Scientist: A tryptophan sits beside a loop of proline, asparagine and aspartate on our target, a putative LytTR family DNA-binding protein from Flavihumibacter petaseus. What suits a nanobody here?

The target sequence is: MENETIMQIDQIWVRKRGSLIPVPVMAIQYISVVNQHCMIHAGEFTLQVRYNLGTLQEWLPNDVFFRVHRKYVVNAKFVTTLRRNSVNIGEMQFPLSRANRRRLFEVLSQNRIGRRRRKASKPGLGA

The starting nanobody is: DVQLVESGGGLVQPGGSLRLSCAASESIAGWNNVAWYRQGPGEQRELVAVILKSGKTDYADSVKGRFTISRDNAKNMVYLLMSNLRPEDTAVYYCNRRFSGPWGQGTQVTVSS

Modelled complex:
Amino acid sequence: MENETIMQIDQIWVRKRGSLIPVPVMAIQYISVVNQHCMIHAGEFTLQVRYNLGTLQEWLPNDVFFRVHRKYVVNAKFVTTLRRNSVNIGEMQFPLSRANRRRLFEVLSQNRIGRRRRKASKPGLGA
Amino acid sequence: DVQLVESGGGLVQPGGSLRLSCAASESIAGWNNVAWYRQGPGEQRELVAVILKSGKTDYADSVKGRFTISRDNAKNMVYLLMSNLRPEDTAVYYCNRRFSGPWGQGTQVTVSS
Repeated sequence: MENETIMQIDQIWVRKRGSLIPVPVMAIQYISVVNQHCMIHAGEFTLQVRYNLGTLQEWLPNDVFFRVHRKYVVNAKFVTTLRRNSVNIGEMQFPLSRANRRRLFEVLSQNRIGRRRRKASKPGLGA
Repeated sequence: DVQLVESGGGLVQPGGSLRLSCAASESIAGWNNVAWYRQGPGEQRELVAVILKSGKTDYADSVKGRFTISRDNAKNMVYLLMSNLRPEDTAVYYCNRRFSGPWGQGTQVTVSS
């Protein structure tokens, strides 16, 4: 019940030093697994939650949050660099499989201002 | 962009039933979640029901036991079966992928004697 309640709002409410703190889902930069706990990274804050990563991921929009590794989910809106086998959010680098790279690249390409579909042109204009 | 078109609303008496439909412009099979929301006059939009890719569902307390969300991935459709309708269910109903996209026009449900 507690898990379902937190995932039904546009914010998650997480405990930090005895206080409940609202974190808008779209402000989450990435989620990591440390030991057996999910750590939500939102700006300067790292917040522990009582969910496994797969369960938490099910409640997040998968056109924004991508499972790039068994221990990491990243928010595409915060990606700063997409490499062959990794992805960056600022200085943080995450391993990235070929299949996940393809999906992430598709989303990042759709967000480009002025992007056009050109059959005769190389797609590199969107990257 | 994905377009979602709601339909199936109308005028119904208390205790009645309606089935709302939501047609997607692309395949929904890979979507982690889709939800129904509603907004009554002068009220904030509220989450009514959500269905996950796995088939797991959840409902607002005000509609539990009366509403059923379902999805048909083959037809790119999401449904909300509403039964035992009450006047307080009067609202414009919207479907959307949670945390995503622009809202459609919605479909009006009016429950009145």

Colleague: All structures and binding effects here are computed, not measured. Numbering is sequential along each chain, without an antibody scheme. Initially, the binder's Asn32 and Arg97 engage the target's Asn62 loop, while its Leu52 rests against target Glu58 and Trp59.

Scientist: What comes of mutating binder Trp31 to Asp in CDR1 and Arg98 to Phe in CDR3?

Colleague: Predicted binding is weaker. Trp31 only grazes target Asn62, while Arg98 hydrogen-bonds to the target's Met7 backbone, which a phenylalanine side chain cannot do. The variant has no reliable pose, and neither mutation is isolated.

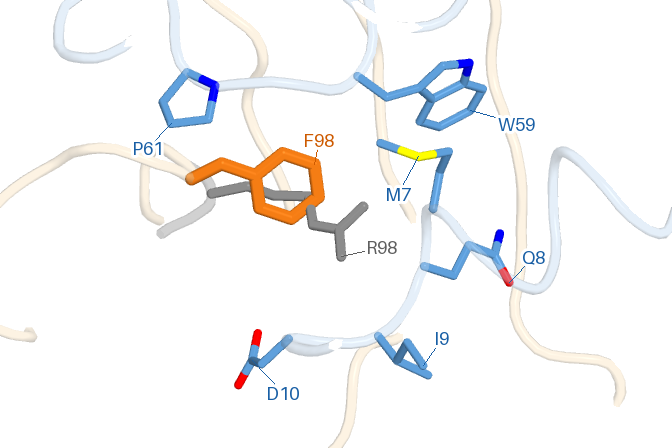
Arg98 to Phe overlaid on the earlier pose near target Met7, with the old side chain gray, the new orange and target residues blue. Dashes in these pictures mark polar contacts in a single prediction; the description keeps to bonds found in a majority of the models.

Scientist: And Phe99 to Leu, in CDR3?

Colleague: It is predicted to bind worse. The ring lies against target Ile9, Asp10, Val25 and Pro61. Leucine's placement is uncertain, but it may fill that space less well.

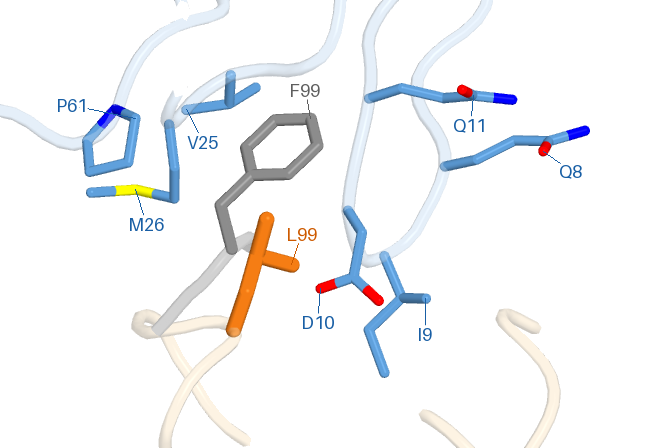
Phe99 to Leu near target Ile9, Asp10, Val25 and Pro61.

Scientist: What about Asn33 to Asp in CDR1, with Arg98 to Lys?

Colleague: That is a poorer predicted binder. Asn33 brushes target residues Glu58 through Pro61, so an added negative charge might repel the glutamate. Lysine might also miss arginine's backbone bond, but the new contacts are unresolved.

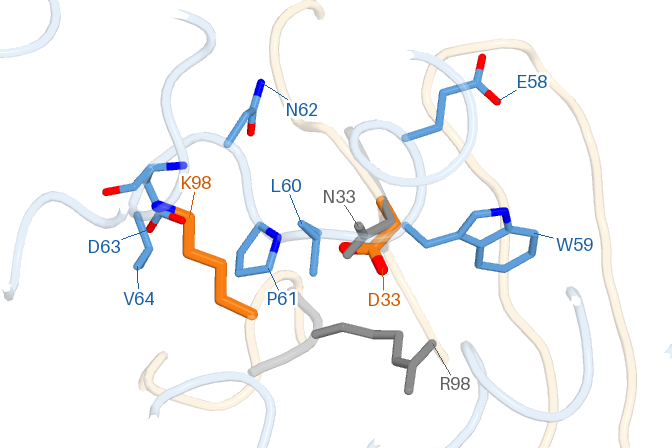
Asn33 to Asp and Arg98 to Lys overlaid on the earlier pose near target Glu58 through Val64.

Scientist: How does Leu52 to Arg fare, in CDR2?

Colleague: It is predicted to be harmful. Arginine could in principle pair with target Glu58, but no dependable pose emerges. Its length may suit the spot beside target Trp59 poorly.

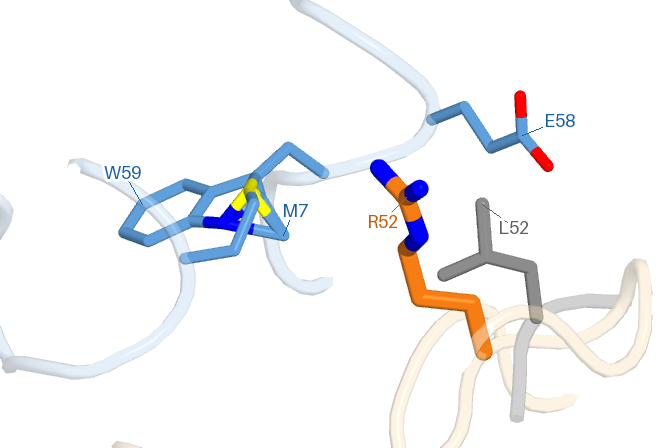
Leu52 to Arg near target Met7, Glu58 and Trp59.

Scientist: And Leu52 to Gly with Arg97 to Tyr?

Colleague: Predicted binding weakens. Glycine removes leucine's packing surface. Arg97, in CDR3, hydrogen-bonds to target Asn62 and forms a salt bridge with Asp63, a charge pairing tyrosine cannot supply. Either loss could matter, and the new arrangement is unclear.

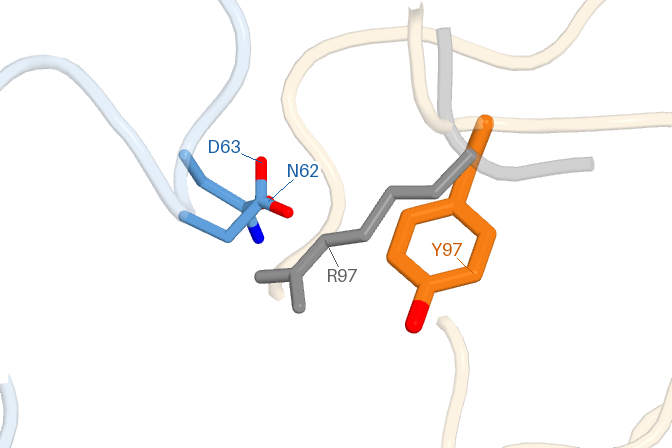
Arg97 to Tyr near target Asn62 and Asp63.

Scientist: What does Leu52 to Asn do?

Colleague: It is predicted to be harmless, with no gain, so leucine stays. The pose is uncertain, but asparagine is close to leucine in size, suggesting that size matters more than hydrophobicity here.

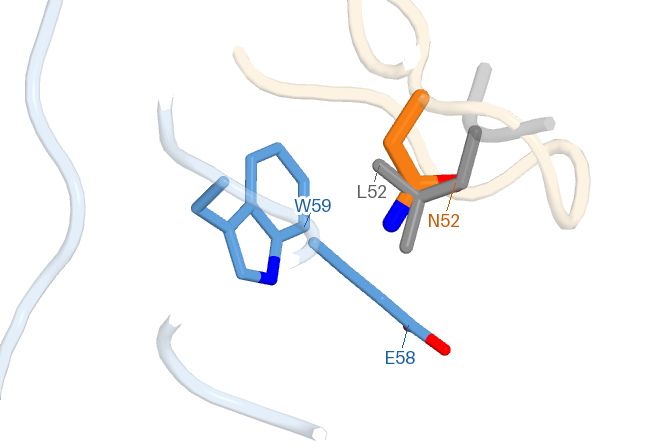
Leu52 to Asn near target Glu58 and Trp59.

Scientist: And Asp58 to Leu, in the binder's CDR2?

Colleague: Predicted binding is stronger, and this becomes the working design. Aspartate scarcely reaches target Glu4 and Trp59, whereas leucine settles against Ile9. The pose shifts, bringing binder Leu47 onto that isoleucine too, while binder Asn32 and Arg97 lose hydrogen bonds to target Asn62. The nonpolar contact apparently outweighs those losses.

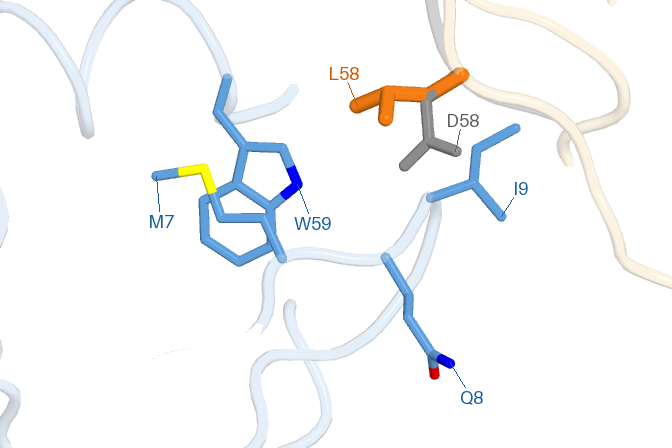
Asp58 to Leu near target Ile9 and Trp59, with the old binder overlaid on the new pose.

Scientist: From there, what about Leu52 to Tyr?

Colleague: It is predicted to bind far worse. Leu52 now leans on target Glu58. A bulky ring may crowd that spot, though tyrosine cannot be placed confidently.

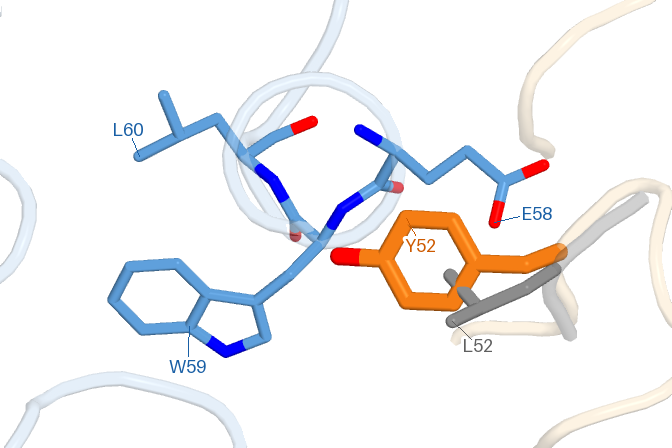
Leu52 to Tyr overlaid on the earlier pose near target Glu58 and Trp59.

Scientist: And Arg98 to Leu?

Colleague: Predicted binding is much weaker. Arg98 only skims target Asp63 in the working design, and the variant lacks a trustworthy pose, so contacts don't explain the drop. Losing positive charge might contribute.

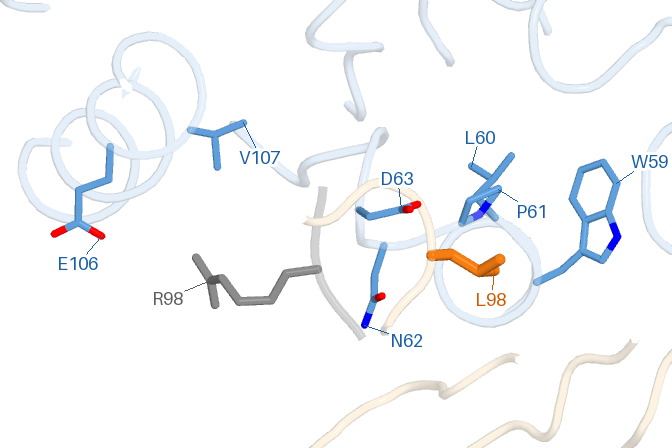
Arg98 to Leu overlaid on the earlier pose near target Pro61 and Asp63.

Scientist: What happens in the trial pairing Leu52 to Phe with Ser100 to Leu?

Colleague: It gives a far poorer predicted binder. Ser100, in CDR3, lightly touches target Asp63 and Val64. Both mutations add bulk, with the ring at 52 echoing tyrosine, but without a clear pose crowding remains a guess.

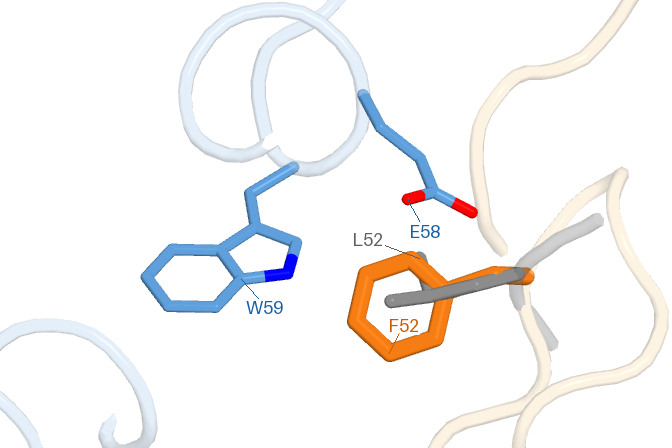
Leu52 to Phe near target Glu58 and Trp59.

Scientist: And Asn33 to His with Arg97 to Asn?

Colleague: Together they are predicted to be very harmful. Asn33 now hydrogen-bonds to the target's Glu58 backbone, while Arg97 just reaches target Asn62 and Asp63. Disturbing that bond or removing the charge could be responsible, though the new contacts are unknown.

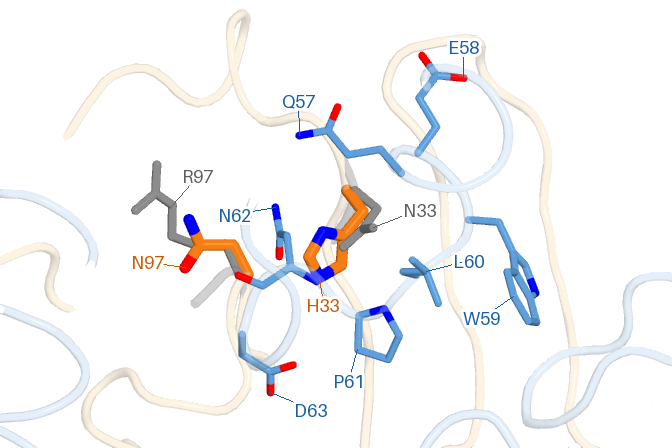
Asn33 to His and Arg97 to Asn overlaid on the earlier pose near target Glu58, Asn62 and Asp63.

Scientist: How about Asn33 to Ile, with Lys56 to Arg in CDR2?

Colleague: This is a better predicted binder, and both mutations carry forward. Ile33 trades the backbone bond for packing against target Trp59 and Pro61, whose rings suit a nonpolar neighbor. Arg56 grazes that tryptophan, where lysine has no steady contact. As the pose shifts, binder Leu58 also reaches it, framework Tyr37 hydrogen-bonds to target Asp10, and binder Asn32 regains its backbone bond to target Asn62. Neither mutation can be credited alone.

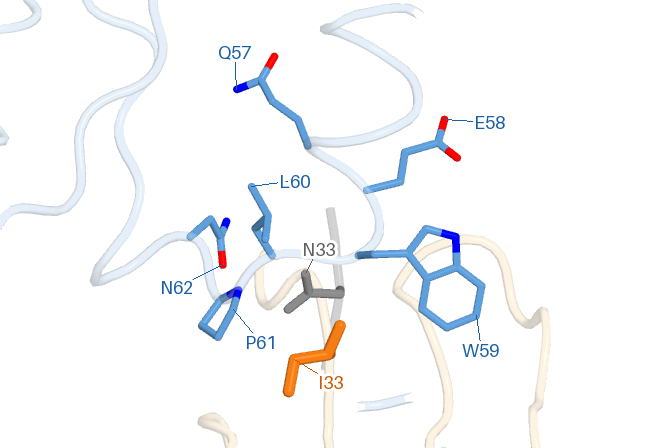
Asn33 to Ile near target Glu58, Trp59 and Pro61.

Scientist: And Val50 to Met in CDR2, with Arg97 to Met?

Colleague: Predicted binding is far weaker. Either residue at 50 contacts target Ile9. Arg97, however, is again bonded to target Asn62 and Asp63, and methionine makes no lasting contact. The binder shifts, gaining some packing elsewhere but pulling its Arg98 off target Met26, Pro61 and Val64. The lost salt bridge is a plausible cause, though not isolated.

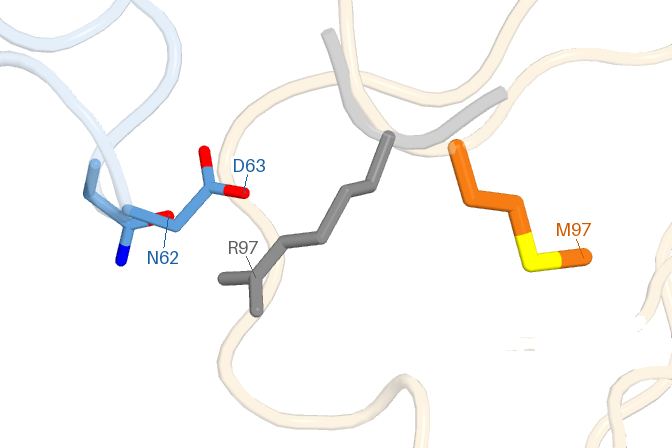
Arg97 to Met near target Asn62 and Asp63.

Scientist: What about Asn32 to Leu in CDR1, with Ser100 to Lys?

Colleague: That variant is predicted to bind much worse. Asn32 hydrogen-bonds to the target backbone at Gln57 and Leu60, while Ser100 merely brushes target Met26. Leucine's side chain cannot make those bonds, a likely cost, although the pose is unresolved and lysine may contribute.

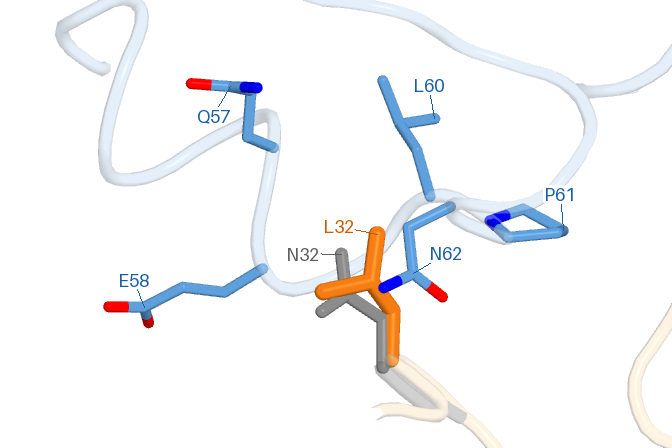
Asn32 to Leu overlaid on the earlier pose near target Gln57, Leu60 and Asn62.

Scientist: And Phe99 to Tyr?

Colleague: It is predicted to be helpful and joins the working design. The ring stays against target Asp10, Val25 and Pro61, adding contact with Met26 and a hydrogen bond to the Trp59 backbone. The hydroxyl seems to add an anchor without sacrificing aromatic packing.

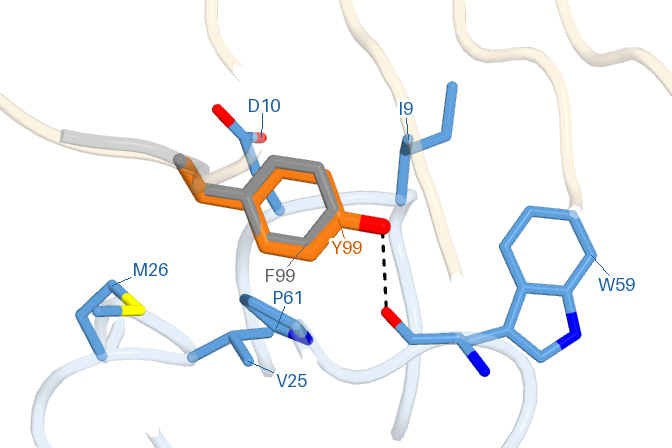
Phe99 to Tyr near target Val25, Met26, Trp59 and Pro61.

Scientist: How about Ile33 to Ala, with Tyr59 to Phe in the binder's CDR2?

Colleague: It is a much poorer predicted binder. Binder Tyr59 hardly touches target Ile9, whereas Ile33 covers target Trp59 and Pro61. Alanine may be too small for that role, but this paired trial yields no reliable pose to confirm it.

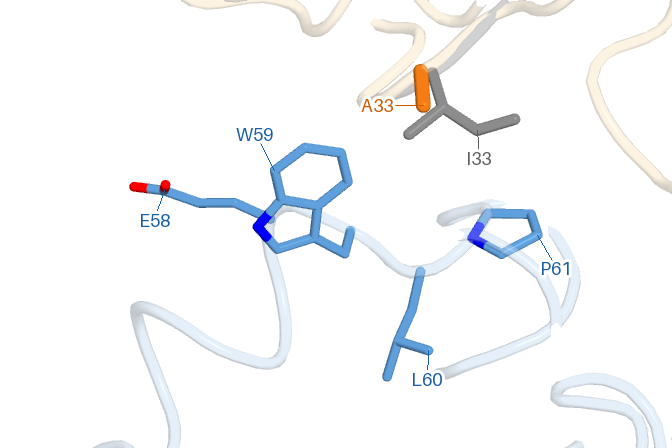
Ile33 to Ala overlaid on the earlier pose near target Trp59 and Pro61.

Scientist: Which design comes out best overall?

Colleague: The one carrying Asn33 to Ile, Lys56 to Arg, Asp58 to Leu and Phe99 to Tyr. It is predicted to bind far better than the start, with moderate confidence in its interface.

Its sequence is: DVQLVESGGGLVQPGGSLRLSCAASESIAGWNIVAWYRQGPGEQRELVAVILKSGRTLYADSVKGRFTISRDNAKNMVYLLMSNLRPEDTAVYYCNRRYSGPWGQGTQVTVSS

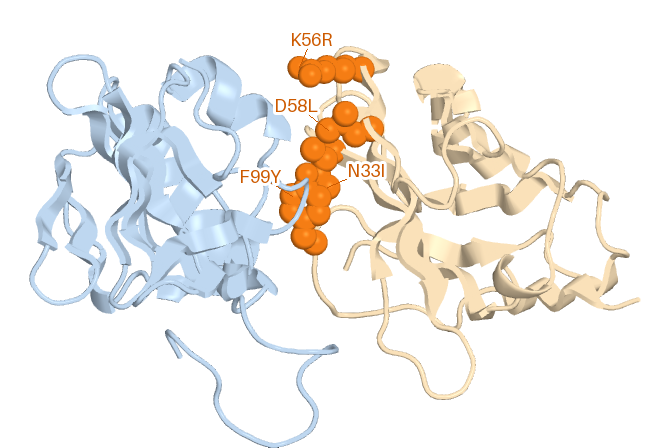
The final complex, with the target pale blue, the binder pale orange and side chains differing from the start as orange spheres.

Scientist: So what does this target want from a binder?

Colleague: The predictions favor nonpolar side chains over target Ile9, Trp59 and Pro61, supplied by binder Ile33, Leu47, Val50 and Leu58, plus a hydrogen-bonding aromatic at 99. They also favor polar anchors: binder Asn32 on the target backbone, Tyr37 at target Asp10, and arginines at 97 and 98, both salt-bridged to target Asp63 in the final model. They argue against enlarging binder position 52, replacing the ring at 99 with leucine, or giving up those arginines, Asn32 or Ile33, though the evidence at 32, 33 and 97 comes only from paired mutations.